FliT from a Clostridiaceae bacterium posed a problem of mixed chemistry: the site offered helices rich in nonpolar and aromatic side chains, interspersed with acids and bases that can be costly to bury without a partner. The structures and outcomes below were all computed, and none came from an assay.

Target: MDIDTITKKVEELFALTKKISDSLDEEETDIDGIETLVANRQAIIDEFVVHNVKFDTSLQEELKKIYEMDKENERKIKLILELYAKSVRNAANAKKQISYYPKATNQEGLFIDEKS

Starting binder, 64 residues: MSREEIIAEKREEFERRREELIRELEDSDDDDEETIIRLEILVPDLAFQFYIILYLIFLGDPSQ

Structure prediction before any mutation:
Amino acid sequence: MDIDTITKKVEELFALTKKISDSLDEEETDIDGIETLVANRQAIIDEFVVHNVKFDTSLQEELKKIYEMDKENERKIKLILELYAKSVRNAANAKKQISYYPKATNQEGLFIDEKS
Amino acid sequence: MSREEIIAEKREEFERRREELIRELEDSDDDDEETIIRLEILVPDLAFQFYIILYLIFLGDPSQ
């Protein structure tokens, strides 16, 4: 790969990484969008590996900025995962209590189609 | 161990973990479980990309 192409790909990688960061800060996580951004990042990284790309000092500095955003993005995703899994667990516990106390038809109590 | 062999081994490690999670995703009938598994897949995907970026910066070919 020539230097102009490498520079453009590093800039694109930065932009994709920033879009992931911005998406993770939103109230609702766009998982489909993040999956696409991650796939697009992987394609760029694979090009660098396959072509044995070498980075000058300026490009290494840019890659370090991407690395720092990635650390933050990984932390954000793990936090979102932890909070979402907790929310699902709390909802499952509430459903179990409702099924136990509300009028259960066949231990499934809250199903609308209970006329089985 | 060559640069290419190191990267290939790391890729296989992450791909094996990814395949296990994809099998769990395919077996899931619950939307909340699917969301959790999709988030769990993103973690190793980012971790692999993170590892390769570090490798490209520091361990591959330092800039002259």

Most of the binder's contacts came from its second helix. Each variant was compared with the template, meaning the best design up to that point.

R38N, L39K and D61L, when placed in the template, were predicted to shift binding unfavorably. Binder Arg38 had formed salt bridges with the target's Asp32 and Glu35, and asparagine kept neither. Lys39 reached target Asp32 but gave up leucine's packing against Ile80 and Leu81, while Leu61, in a loop, settled against target Gln60. The lost charge pairs and nonpolar contacts may have outweighed these gains.

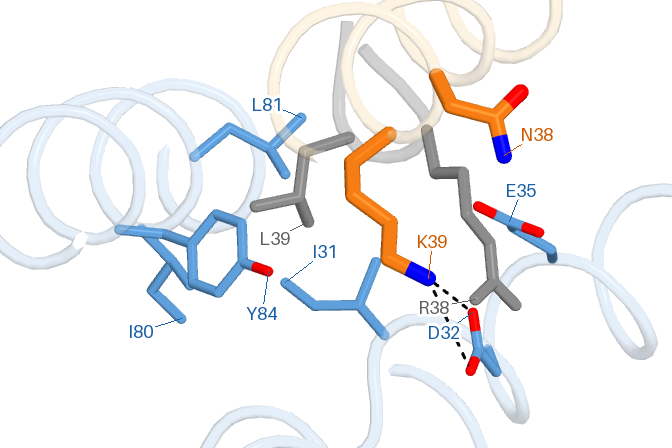
R38N and L39K near target Ile31, Asp32 and Glu35, with old side chains gray, new ones orange and target residues blue. The close-ups each come from a single predicted structure, whose polar contacts are dashed; only those that persist from model to model count as bonds in the text.

Per the model, I36V with D61Y probably left recognition intact, and the template stayed. Valine touched the same target residues as isoleucine (Tyr84, Ala85 and Val88), suggesting that one carbon was dispensable here. Binder Tyr61 found no lasting partner.

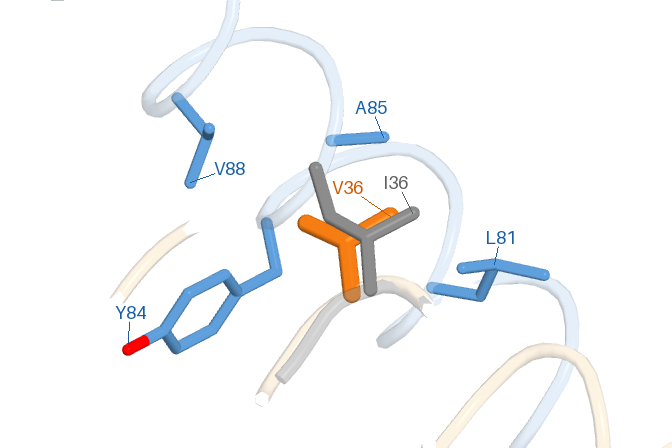
I36V beside target Tyr84, Ala85 and Val88.

Once R38I, D45S and I53A were made, the binder was expected to grip far more loosely, and it could no longer be placed reliably. The mutations removed the arginine that paired with target Asp32 and Glu35, an aspartate that grazed Val38, and an isoleucine resting on Ile45. Losing both charge pairing and nonpolar bulk was a plausible cause, though the blame could not be divided.

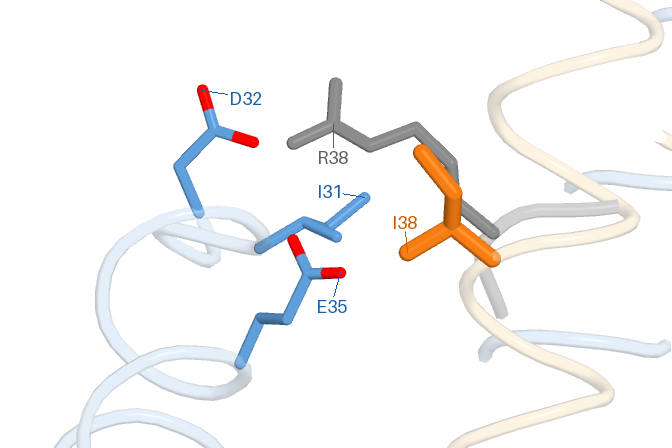
R38I with target Ile31, Asp32 and Glu35.

I52V and L56M left predicted binding about where it was and were not kept. Binder Val52 still met the target's Ile45, and Met56 held Phe48 while letting go of Phe55. This nonpolar patch appeared to tolerate modest changes of shape.

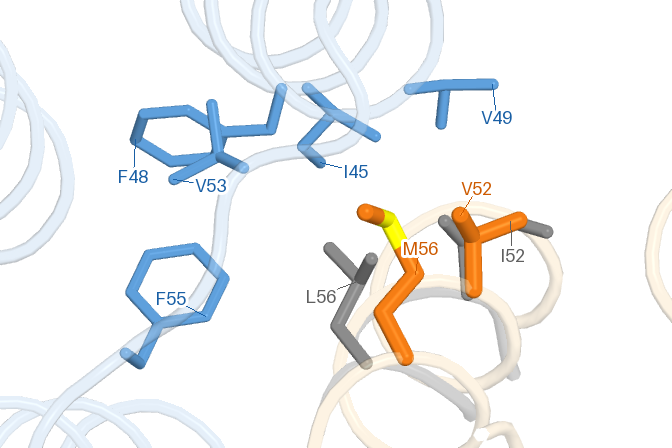
I52V and L56M near target Ile45, Phe48 and Phe55.

R3T with L39Y probably made little difference to modelled recognition, so the template stood. On the binder's first helix, threonine dropped arginine's hydrogen bond to target Asn52, but also removed a positive charge near Lys54. Tyr39 preserved leucine's contacts with target Ile31, Ile80 and Leu81 and added Thr29, so there seemed to be room for a ring.

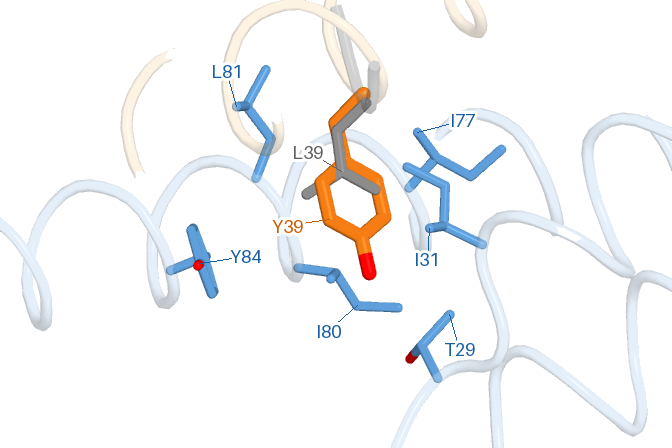
L39Y among target Thr29, Ile31, Ile80 and Leu81.

With F50L and I53L, the binder was predicted to grip more tightly, and this variant became the template. Leu50 kept phenylalanine's contacts with target Tyr67, Asp70 and Lys71 and added Glu74. Leu53 extended from target Ile45 to Tyr67, bridging two helices. Binder Leu46 and Gln49 also gained packing, so the leucines may have let the whole segment sit more snugly.

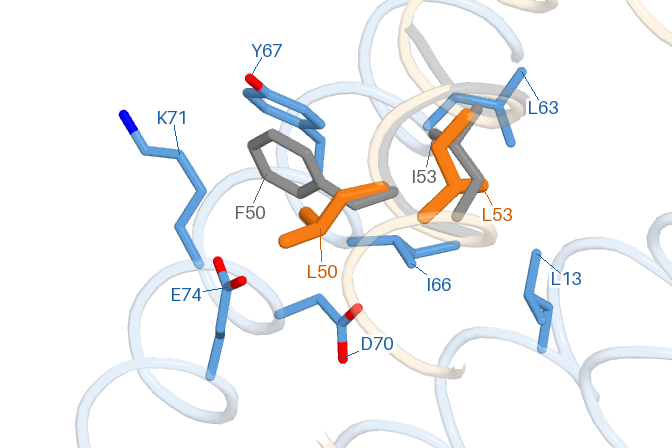
F50L and I53L near target Tyr67, Asp70, Lys71 and Glu74.

L54E, I57V and L59V, placed in that template, left computed binding roughly unchanged and were set aside. Glu54 lay against target Tyr67 as leucine had. The shorter Val57 kept target Leu63 and Lys64 but lost Tyr67, and position 59 lost only a glancing touch with Lys54. This end of the binder seemed forgiving.

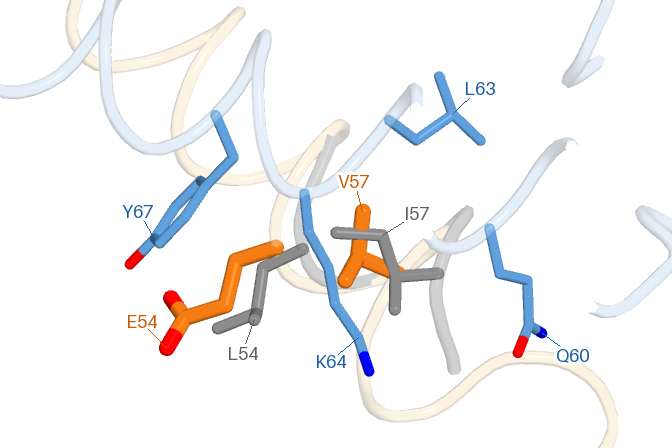
L54E and I57V beside target Leu63, Lys64 and Tyr67.

Per the model, D32V with E40Y probably impaired recognition severely. Binder Asp32 had hydrogen-bonded to target Tyr84 and rested on Val88, whereas valine, with no acceptor in its side chain, only brushed them. Tyr40 kept glutamate's contact with target Leu81, but packing thinned at binder positions 36 and 50. The missing hydrogen bond was a likely contributor, although neither mutation was tested alone.

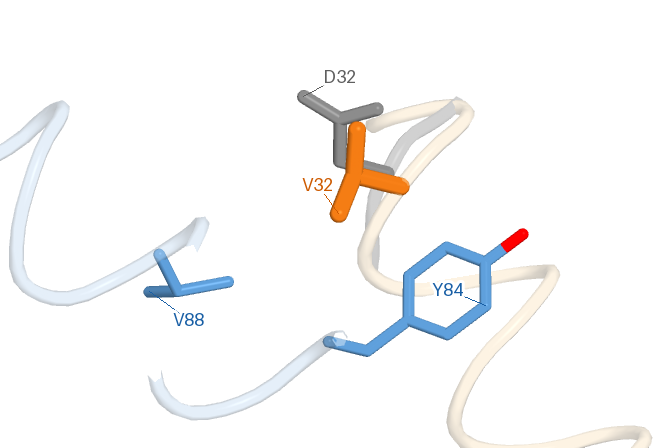
D32V next to target Tyr84 and Val88.

Once E40K and V43I were made, the expected grip was tighter, and both were carried forward. Their partners were unchanged, target Leu81 for position 40 and Lys78 for position 43, while binder Ile36 newly reached Leu81. Isoleucine may have filled its space better, but the contacts did little to explain the gain, and Lys40 formed no salt bridge.

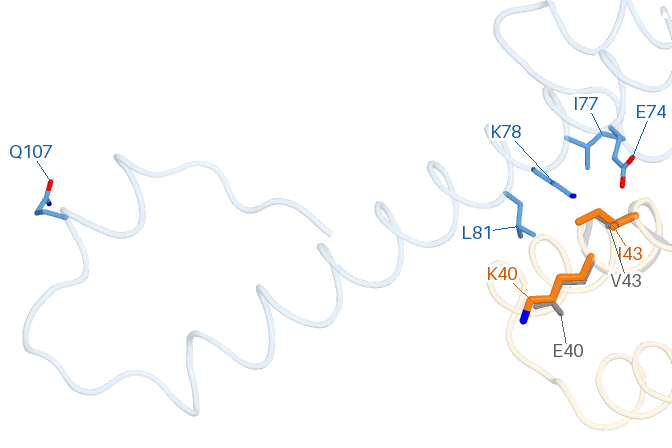
E40K and V43I near target Lys78 and Leu81.

R3H, L46K and Q49R together shifted predicted binding sharply for the worse. Binder Leu46 had nestled among target Val38, Asp70, Asn73, Glu74 and Ile77, of which lysine retained only Glu74. Gln49 had hydrogen-bonded to the target's Val38 backbone, Arg41 and Gln42, and arginine kept only the Gln42 bond. His3 lost target Asn52. Two new positive charges near the center of the interface may have been hard to accommodate.

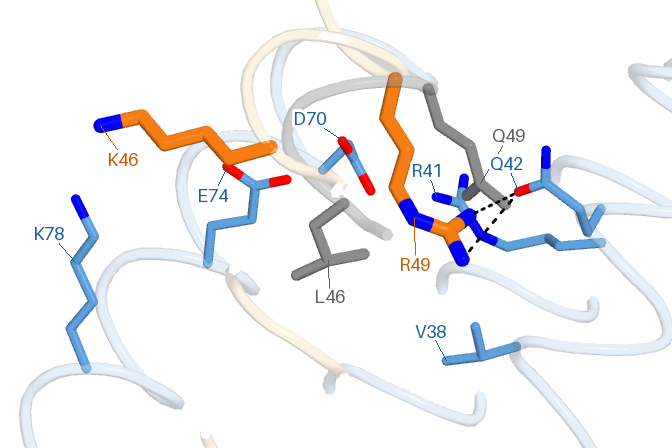
L46K and Q49R near target Val38, Arg41, Gln42 and Glu74, with the old binder laid onto the new pose.

In the model, R3Q with Q49R probably weakened recognition greatly. Binder Arg49 again lost the bonds to target Val38 and Arg41, and this time sat close to Arg41's positive charge. Gln3 lost target Asn52, but that loss had been tolerated in the variant containing R3T. Arginine at 49 was therefore the stronger suspect, presumably through repulsion and poor fit.

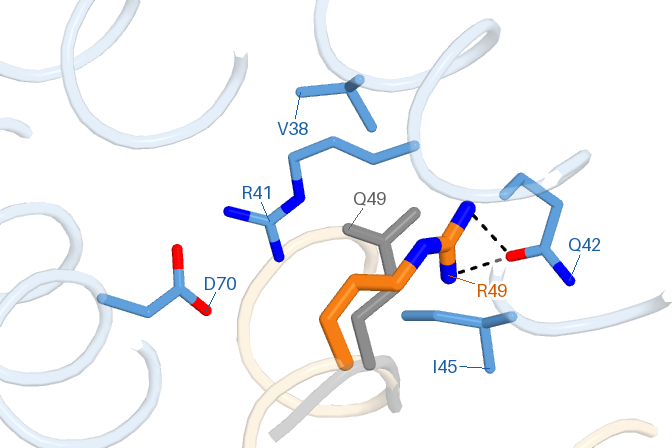
Q49R beside target Val38, Arg41 and Gln42.

With E4M, L39I and F48S, the binder was expected to hold more loosely. Ile39 kept target Ile31 and Leu81 but missed Ile80, and serine abandoned the phenylalanine ring's contact with target Gln42. Met4 merely skimmed target Val49, probably too little to repay the lost packing.

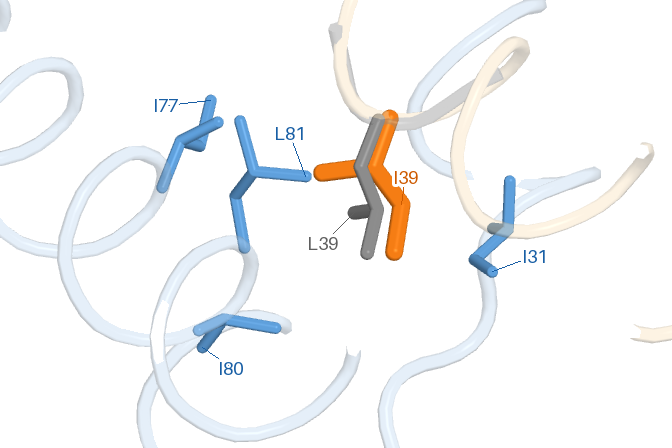
L39I among target Ile31, Ile80 and Leu81.

L46T, I52L and L54Y shifted computed binding favorably, giving a new template. Thr46 kept only target Glu74 from leucine's broad set of neighbors, while Leu52 and Tyr54 stayed on target Ile45 and Tyr67. Elsewhere, binder Leu56 gained target Val49 and Phe58 gained Lys64. A small polar residue may have suited the acidic surroundings of position 46, or the helix end may have seated better; the contacts did not settle it.

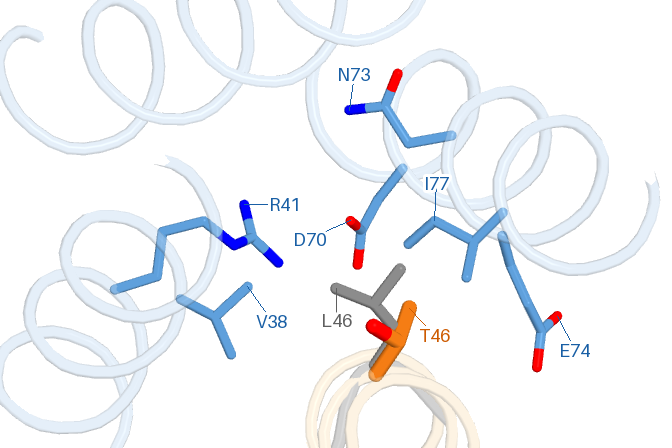
L46T near target Val38, Asp70, Glu74 and Ile77.

Per the model, T46K, A47K and L53Y probably impaired recognition. Lys46 gained a salt bridge to target Asp70 but approached Arg41, and Lys47 replaced a barely engaged alanine with a charge near target Lys78. Tyr53 reached further than leucine, adding target Leu13 and Ile66 and a hydrogen bond to Arg41. Repulsion, or crowding by the ring, may have outweighed the added contacts.

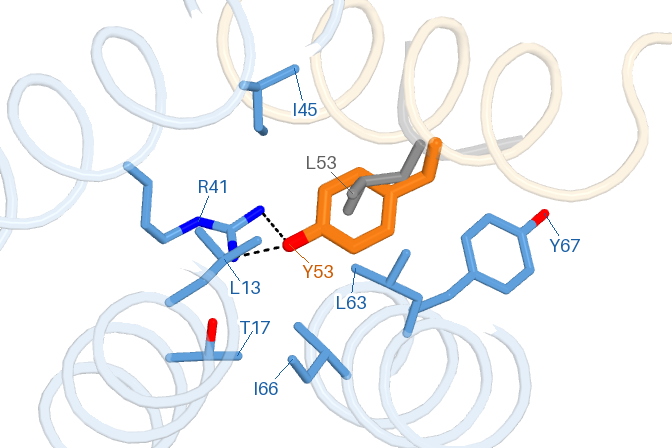
L53Y among target Leu13, Arg41, Ile45, Ile66 and Tyr67.

Once E4R and Q49F were made, the predicted grip was about as tight as the template's, which was retained. Phenylalanine surrendered all of glutamine's hydrogen bonds but packed among target Leu13, Arg41, Ile45, Ile66 and Asp70. Binder Arg4 only grazed target Val50. Nonpolar burial apparently made up for the polar bonds.

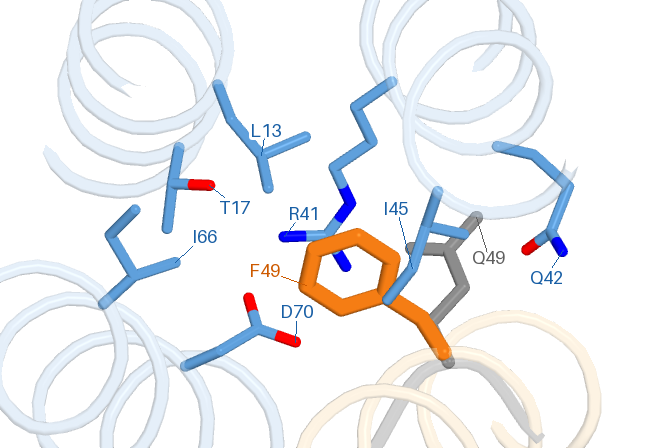
Q49F among target Leu13, Arg41, Ile45, Ile66 and Asp70.

I7V with Q49F left modelled binding essentially where it was, and was not adopted. Binder Val7 nearly lost isoleucine's contact with target Val49. Phe49 occupied the same pocket as before, and binder Leu53 again picked up target Leu63 and Ile66. The repeat supported the inference that this pocket accepted a neutral ring about as well as an amide.

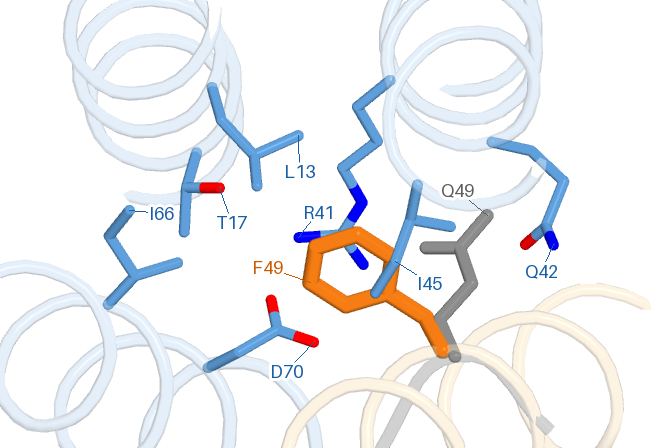
Q49F with target Leu13, Arg41, Gln42, Ile45 and Ile66.

The best design overall carried E40K, V43I, L46T, F50L, I52L, I53L and L54Y. Its predicted binding was far better than the starting binder's, and its interface was modelled with confidence.

Final binder: MSREEIIAEKREEFERRREELIRELEDSDDDDEETIIRLKILIPDTAFQLYLLYYLIFLGDPSQ

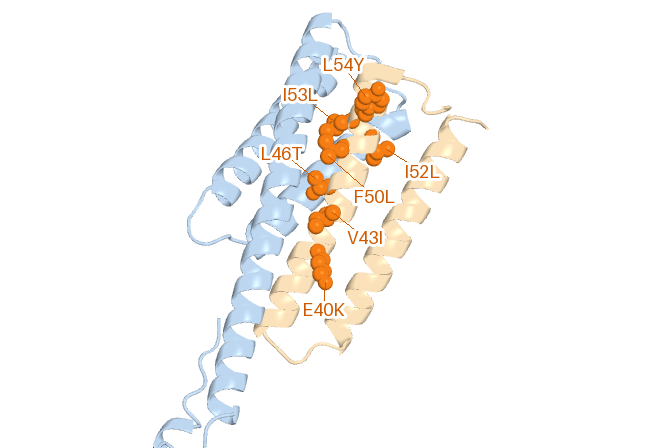
The final complex, with the target pale blue, the binder pale orange and side chains that differ from the start as orange spheres.

Taken together, the predictions favored a helix with a nonpolar face and a few well-placed polar groups. At one end, they favored keeping binder Asp32 against target Tyr84 and Arg38 against target Asp32 and Glu35, with nonpolar packing from 36 and a side chain at 39 able to reach target Ile80. In the middle, they favored binder Phe48 on target Gln42, and either glutamine's hydrogen bonds or phenylalanine's packing at 49. Further along, they favored leucines at binder 50 and 53 and nonpolar residues at 52, 56 and 57, covering target Ile45, Phe48, Leu63 and Tyr67. Lys40, Ile43, Thr46 and Tyr54 belonged to the favored binder too, though each arrived with other mutations.

The things to avoid, on these predictions, were stripping the polar groups from binder 32 or 38, cutting 48 or 53 down to a small residue, and placing positive charge at 46 or 49, near the target's Arg41.